Designing a nanobody against Emticicia ferredoxin

The target is ferredoxin from Emticicia: MIPQKYQACIDACADCIVACKDASTEDLKEDDIEMMARSIKLDHDCAAVCILAMQSMASDSELVKQICKLCVEVCTICAEECDKYDYMEQCKICSEACRKCAIECAKM

The starting nanobody, numbered sequentially along its chain, is: QVQLQESGGGLVQAGGSLRLSCAASGRTSSLKSMAWFRQTPGKEREFVAAILWRGGLTLYADSVKGRLTISRGNAKNTVSLQMNVLKPDDTAVYYCAASESYLVLDVDYWGQGTQVTVSS

Here is the predicted structure of the unmutated complex.
Amino acid sequence: MIPQKYQACIDACADCIVACKDASTEDLKEDDIEMMARSIKLDHDCAAVCILAMQSMASDSELVKQICKLCVEVCTICAEECDKYDYMEQCKICSEACRKCAIECAKM
Amino acid sequence: QVQLQESGGGLVQAGGSLRLSCAASGRTSSLKSMAWFRQTPGKEREFVAAILWRGGLTLYADSVKGRLTISRGNAKNTVSLQMNVLKPDDTAVYYCAASESYLVLDVDYWGQGTQVTVSS
Repeated sequence: MIPQKYQACIDACADCIVACKDASTEDLKEDDIEMMARSIKLDHDCAAVCILAMQSMASDSELVKQICKLCVEVCTICAEECDKYDYMEQCKICSEACRKCAIECAKM
Repeated sequence: QVQLQESGGGLVQAGGSLRLSCAASGRTSSLKSMAWFRQTPGKEREFVAAILWRGGLTLYADSVKGRLTISRGNAKNTVSLQMNVLKPDDTAVYYCAASESYLVLDVDYWGQGTQVTVSS
């Protein structure tokens, strides 16, 4: 059974993964892809780290804290970039999910 | 080395307000977060609130949500804790804490503490 202490962070990471993948996919539909390039790259980085964090928490890895430190950092950077485009629904949702994920990881 | 200096504690009646402040000095460039903890006699220190330097994200213990607000102070490397609608249960020594990591419970530096007493 997954330790109950991880459940909120796992849920936040799952939401963040989905939001980041949706945002990167929708951003590729913009006419000015070069404007969105950094956001798209950060969305992928954030999703990848959140996946790793979920896996580490699910297995009660001895590396959970180290991975969560990285997760806080990457989610914060991603949220800041998404904020530049908060007039786009996917970017607004992604920024919010990244912030929630950073908060839950910071409690680890 | 980092030193933390708390101020603003004292005696207040239930329902009142206090504002705590904490200033960090020394080699502060390595800090990634600052926080408040509190301790009542016979119990372990408990987390109250934290702020992450990057992004300004704030975190709160469930027991204090909506009544206590952590924010960056006006001076560099300062944080404050605005405490509203205080209850006798809030009586404790409040400690400023700082961490070189984004994990706010992994405290690297502690202040000396400031007493907050809430009377009925």

All structures and binding outcomes here come from computed models of the complex, not from measurements.

1. The first candidate is L52M/R54Y, in the binder's CDR2 loop. L52 rests against target A106, while R54 lies along target T76 and I77 and forms a salt bridge with E80. With L52M/R54Y, predicted binding comes out far weaker than for the starting design, which remains the running best. M52 reaches target V72 as well as A106, but Y54 finds no lasting contact. Losing the arginine's packing and charge pairing is a plausible cause, though the methionine may contribute.

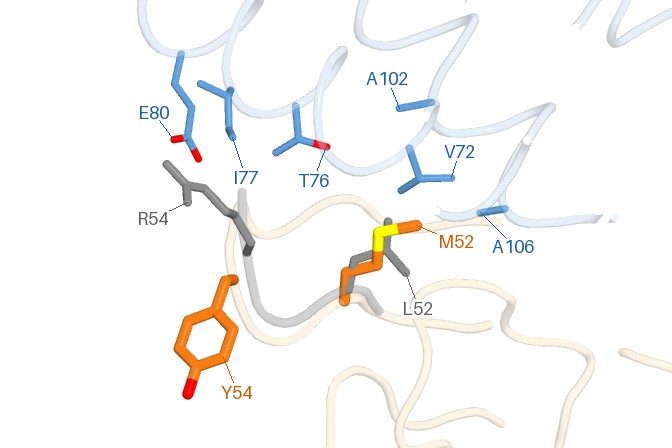
R54Y/L52M near target V72, T76, E80 and A106, with old side chains in gray, new ones in orange and target residues in blue. Each close-up shows one of several predicted models, with close polar atoms joined by dashes; the discussion ignores those that don't recur across predictions.

2. G55S/L103F alters both CDR2 and CDR3. G55 grazes target T76 and E80, and L103 nestles among target K65, C68, K69 and A106. In this binder, G55S/L103F sharply reduces predicted binding. The model cannot place the nanobody reliably, so there are no new contacts to read. Both side chains grow, making crowding one possibility.

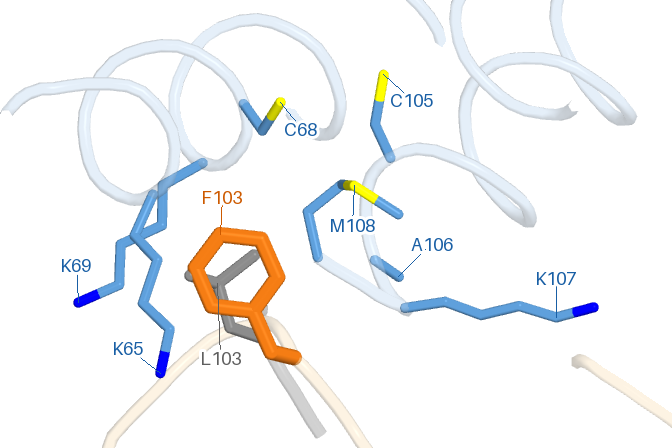
L103F beside target K65, C68, K69 and A106.

3. S101R/Y102F changes neighbors in CDR3, where S101 touches target K69 and Y102 lies against target V72 and E73. As far as binding the target goes, the pair is predicted to be highly detrimental. No dependable binding arrangement emerges. Arginine may be repelled by the target's lysine, and removing the tyrosine hydroxyl may carry its own cost.

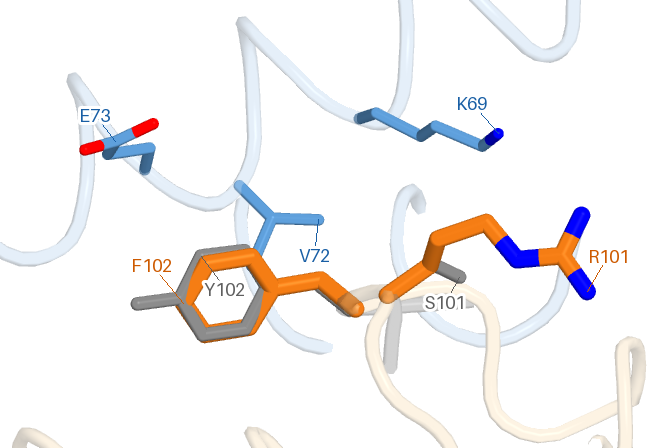
Y102F/S101R overlaid on the earlier design's pose, with target K69, V72 and E73.

4. L57I/D106E makes two conservative replacements. In CDR2, L57 leans on target R99, and in CDR3, D106 forms a salt bridge with target K65. The variant's modelled engagement with the target likely intensifies, and it becomes the running best. I57 touches target T76 and I103 as well as R99, E106 pairs with target K69 instead, and the backbone of binder G55 gains a hydrogen bond to target E80. Isoleucine's branching and glutamate's longer reach could each improve the fit.

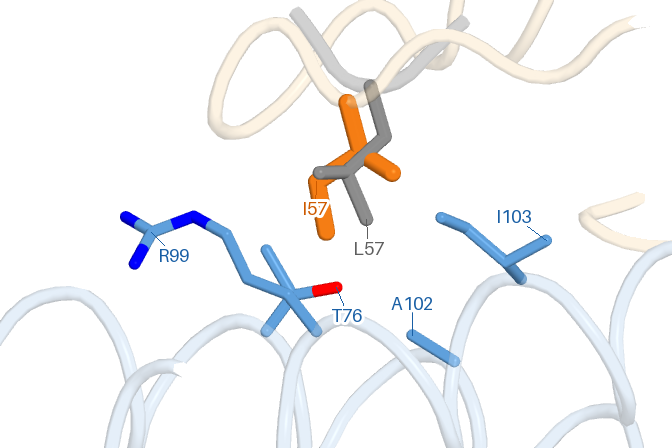
L57I among target T76, R99, A102 and I103.

5. S29D/W53L replaces a CDR1 residue and a CDR2 residue, neither in steady contact with the target. Computationally, the binder carrying S29D/W53L binds favorably compared with the running best, so both replacements are carried forward. The new residues also make no lasting contact, and the hydrogen bond from binder G55 to target E80 disappears. The contacts do not explain this gain.

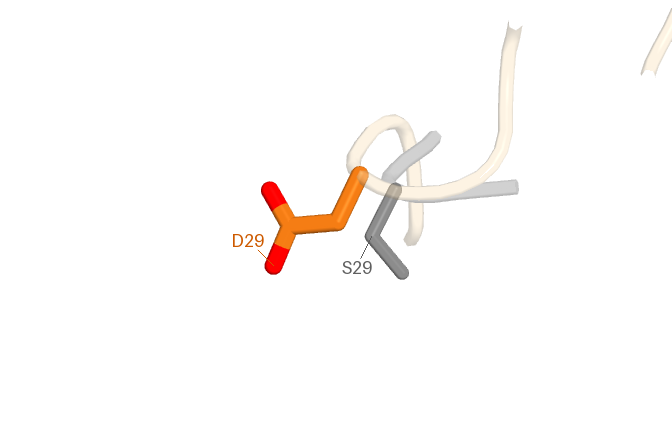
S29D, with no target residue near enough to be drawn.

6. S101G/Y102L returns to CDR3, where S101 now only brushes target K69 and Y102 still covers target V72 and E73. Applied to this binder, the pair is predicted to be detrimental to binding. G101 makes no steady contact, L102 keeps the tyrosine's partners, and binder E106 gains a salt bridge with target K65. Leucine may cover this patch less well than a flat ring, or glycine may loosen the loop.

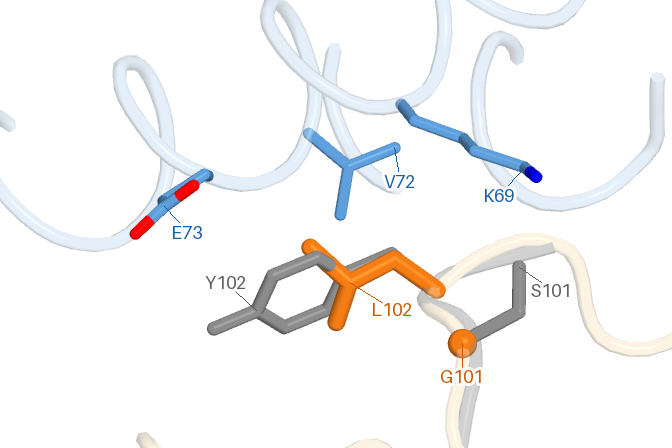
Y102L/S101G next to target K69, V72 and E73.

7. I57H/Y102H/L105I spans CDR2 and CDR3. I57 sits against target R99 and I103, Y102 meets target V72 and E73, and L105 skims target K107. With these replacements, computed binding comes out far weaker than for the running best. The nanobody's placement becomes uncertain. Histidine is more polar than either residue it replaces and may suit those packing sites poorly, but no single replacement can be blamed.

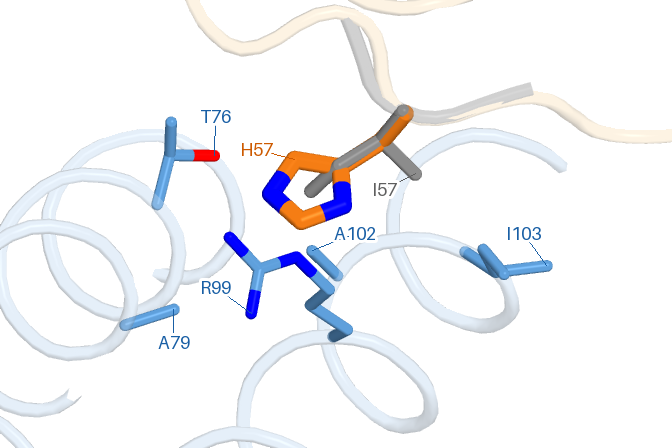
I57H superimposed on the earlier design's pose, near target T76, R99 and I103.

8. R54L/G55A/L59V reworks CDR2. R54 contacts target T76 and I77 and bridges to E80, G55 lightly touches target T76 and E80, and L59 rests on target I103 and K107. In this binder, the trio does not appreciably alter predicted binding, and it is not kept. L54 retains only target T76, but A55 presses against target E80, V59 keeps the leucine's partners, and binder L52 settles onto target A106. The added packing may offset the lost salt bridge.

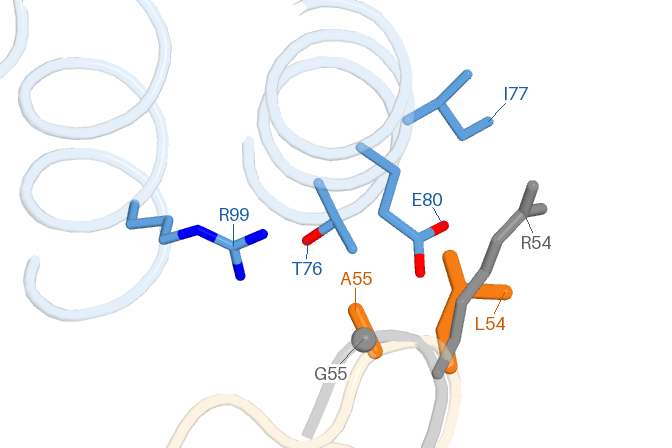
R54L/G55A alongside target T76, I77, E80 and R99.

9. L59Y/Y102H replaces the CDR2 leucine lying on target I103 and K107 and the CDR3 tyrosine lying on target V72 and E73. As far as binding the target goes, the pair is expected to be strongly detrimental. The model offers no trustworthy pose. Y102H also appears in candidate 7, which casts suspicion on it, although tyrosine could simply be too bulky at binder position 59.

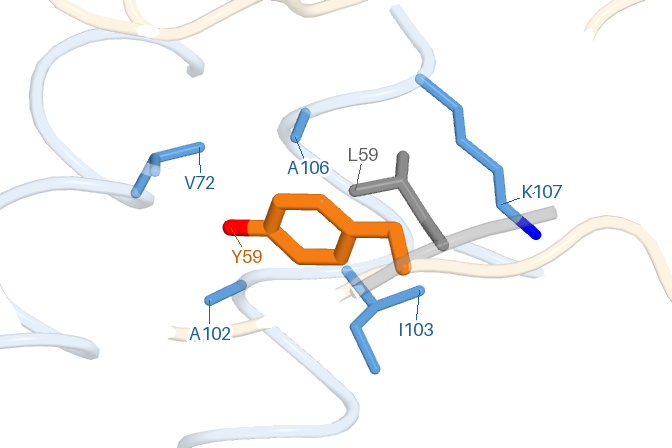
L59Y near target I103, A106 and K107.

10. S33I/L52I/S99T puts one replacement in each CDR. S33 and S99 have no steady target contact, and L52 just reaches target V72, T76 and A106. This variant's predicted engagement with the target likely intensifies, making it the running best. I52 adds a glancing contact with target A102, while I33 and T99 stay off the target. Binder L103 loses its packing against target C68, as does binder V104 against target A106. The contacts offer little explanation; perhaps the new side chains, all branched near the backbone, steady the loops.

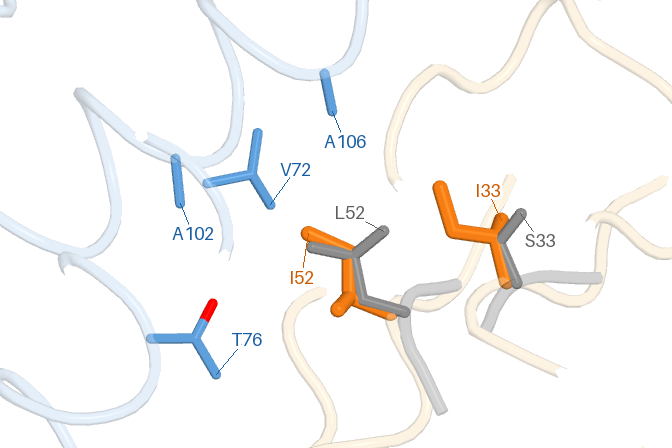
L52I/S33I with target V72, T76, A102 and A106.

11. R54L/G55S revisits CDR2. R54 lies along target T76 and I77 and pairs with E80, though it is also near the target's positively charged R38. The G55 backbone again donates a hydrogen bond to target E80. Computationally, the binder carrying R54L/G55S binds very unfavorably compared with the running best. L54 touches only target T76, and S55 rests against target E80 without the hydrogen bond. Since R54L is tolerated in candidate 8, the cost of losing the arginine probably depends on the surrounding residues, or serine itself fits poorly.

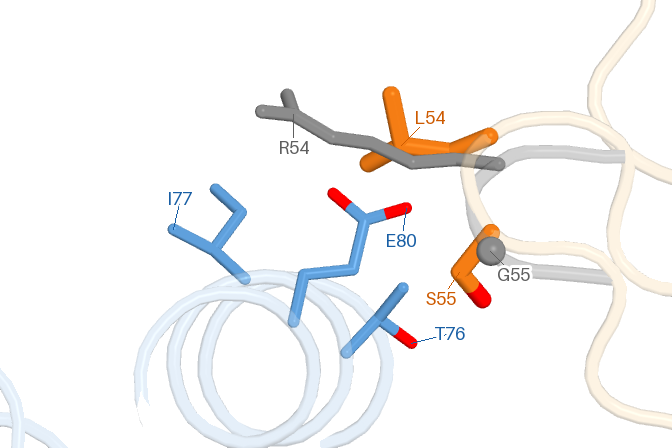
R54L/G55S beside target T76, I77 and E80.

12. T99I/L105N lies in CDR3, where T99 has no lasting target contact and L105 only grazes target K107. Applied to this binder, the pair is predicted to be neutral for binding, and the running best stands. I99 stays off the target and N105 still grazes the lysine, while binder S101 and V104 gain packing against target K69 and A106, respectively. Such marginal contact may explain why binder position 105 accepts a polar residue.

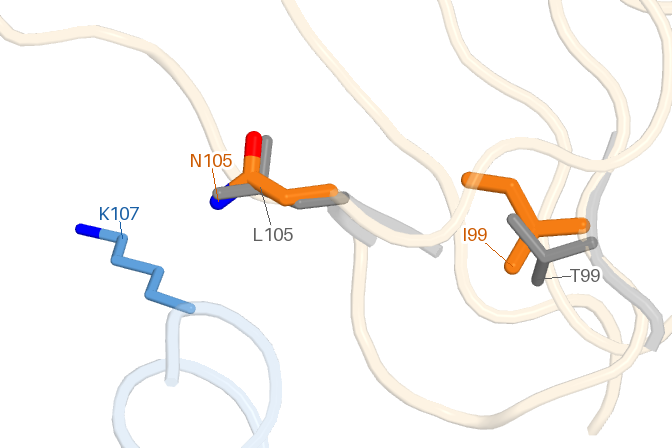
L105N/T99I with target K107.

13. I57N/S101R/Y102N touches both CDR2 and CDR3. I57 contacts target T76, R99 and I103, S101 brushes target K69, and Y102 spreads over target K69, V72 and E73. With this trio, modelled binding comes out far weaker than for the running best. No reliable complex results. Small, polar asparagines probably cannot supply the lost packing surface, and arginine again brings positive charge toward a target lysine.

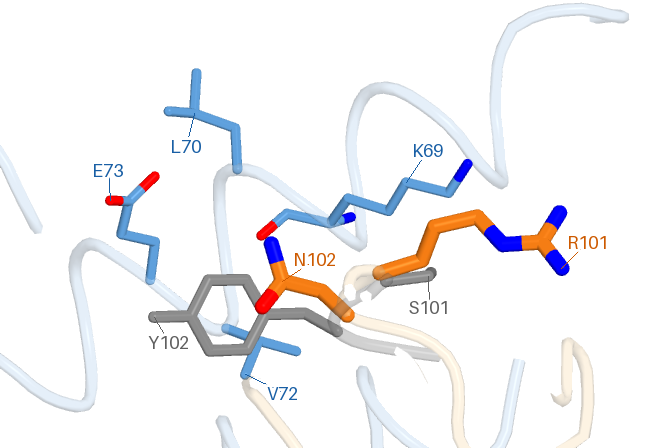
Y102N/S101R laid over the earlier design's pose, with target K69, V72 and E73.

14. Y102I/E106Q changes two CDR3 residues that share target K69. Y102 lies against it and target V72 and E73, while E106 forms a salt bridge with it. In this binder, the pair greatly reduces predicted binding. The pose is too uncertain to interpret. Glutamine cannot form the salt bridge and isoleucine lacks the broad ring, so either loss could matter.

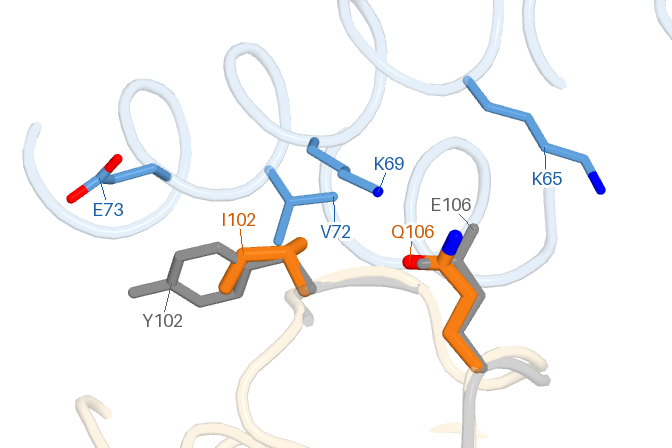
Y102I/E106Q placed on the earlier design's pose, near target K65, K69, V72 and E73.

15. R54N/L103F/V104F combines a CDR2 replacement with two in CDR3. R54 meets target T76, I77 and E80, L103 sits among target K65, K69, A106 and M108, and V104 shares a backbone-to-backbone hydrogen bond with target A106. As far as binding the target goes, the combination is computed to be severely detrimental. The model settles on no clear arrangement. Adjacent phenylalanines might push the backbones apart, just as the arginine's salt bridge is removed.

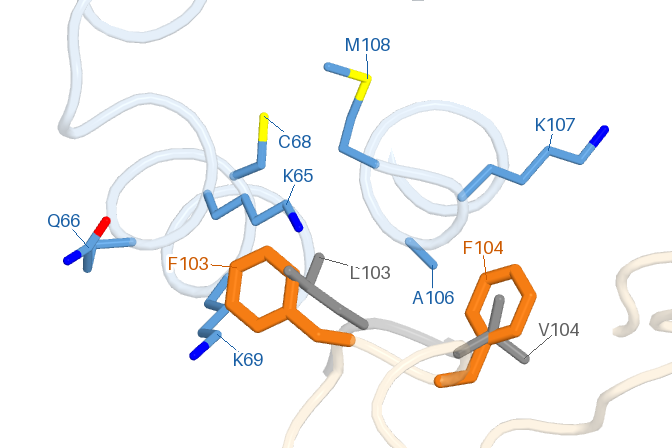
L103F/V104F overlaid on the earlier design's pose, with target K65, K69, A106 and M108.

16. D29S/T99I/L105G restores the original serine in CDR1 and alters CDR3. D29 and T99 make no steady target contact, and L105 skims target K107. The variant's predicted engagement with the target likely fades, and by a wide margin. Its pose is unreliable, so contacts cannot say why. T99I is tolerated in candidate 12, which points toward a loop loosened by glycine or toward the loss of the aspartate.

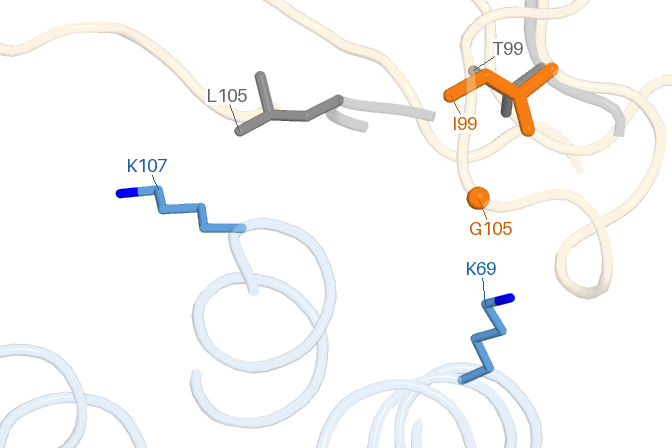
L105G/T99I superimposed on the earlier design's pose, near target K69 and K107.

17. L59E/L103F replaces two interface leucines. In CDR2, L59 rests on target I103 and K107, and in CDR3, L103 contacts target K65, K69, A106 and M108. Computationally, the binder carrying this pair binds much less favorably than the running best. Both new residues keep those partners. E59 adds a salt bridge to target K107 but sits near the negatively charged target E104, and F103 adds target C68. CDR2 contacts also shift: binder I52 gains target A102 and I103, binder I57 loses target I103, and the binder's G55 backbone bonds to target R99. Charge repulsion or an awkward fit of the ring may outweigh the added contacts.

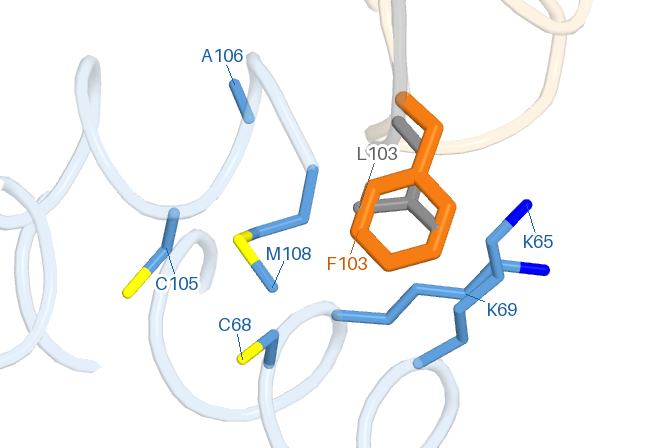
L103F among target K65, C68, K69, A106 and M108.

18. I33S/Y102F reverts a CDR1 residue with no steady target contact and removes the hydroxyl from the CDR3 tyrosine on target K69, V72 and E73. Applied to this binder, the pair is predicted to be detrimental to binding. S33 stays off the target, and F102 keeps target V72 and E73 but loses K69. Binder L103 and V104 regain packing against target C68 and A106, respectively. The hydroxyl may help engage the lysine, or I33 may support the loops indirectly.

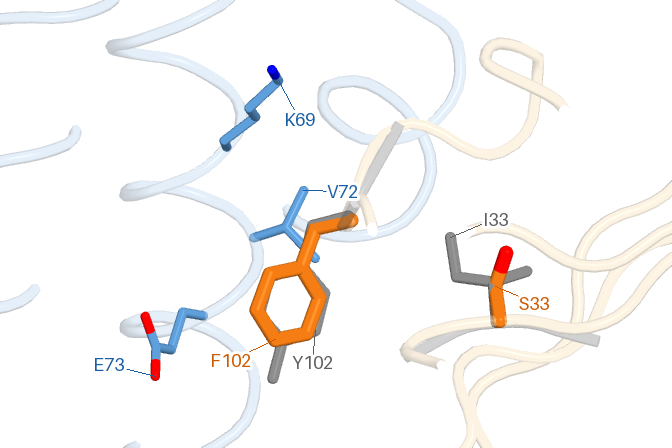
Y102F/I33S with target K69, V72 and E73.

The best design overall is candidate 10, which carries S29D/S33I/L52I/W53L/L57I/S99T/D106E. Its interface is modelled with confidence, and it is predicted to bind far better than the starting nanobody.

Its sequence is: QVQLQESGGGLVQAGGSLRLSCAASGRTDSLKIMAWFRQTPGKEREFVAAIILRGGITLYADSVKGRLTISRGNAKNTVSLQMNVLKPDDTAVYYCAATESYLVLEVDYWGQGTQVTVSS

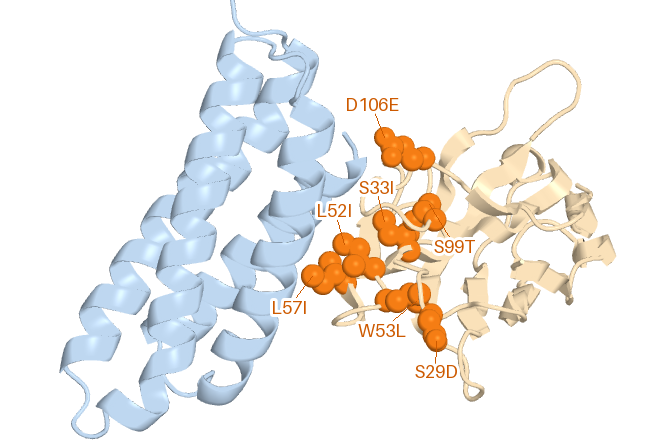
The whole final complex, with the target in pale blue, the binder in pale orange and side chains that differ from the start as orange spheres.

The predictions favor a binder that grips this largely helical surface with CDR2 and CDR3. In CDR2, they favor medium-sized, branched hydrophobic side chains: I57 against target T76, R99 and I103, and L59 against target I103 and K107. Binder R54 and G55 hold target E80 through a salt bridge and a backbone hydrogen bond, although one combination with more hydrophobic residues there does about as well in an earlier design.

In CDR3, the predictions favor tyrosine at 102 across target K69, V72 and E73, leucine at 103 among target K65, K69, A106 and M108, and an acidic residue at 106 to pair with target K69. Binder V104 contributes through its backbone bond to target A106. Binder positions with little or no contact also seem to matter, with D29/L53 and I33/I52/T99 each favored as a group.

The predictions disfavor candidates that replace binder Y102 or that carry phenylalanine at 103, arginine at 101, serine at 55, a polar residue at 57, tyrosine or glutamate at 59, or glycine at 105. Each of these is tried only alongside other replacements, so the warnings that recur, especially at binder positions 102 and 103, deserve the most weight.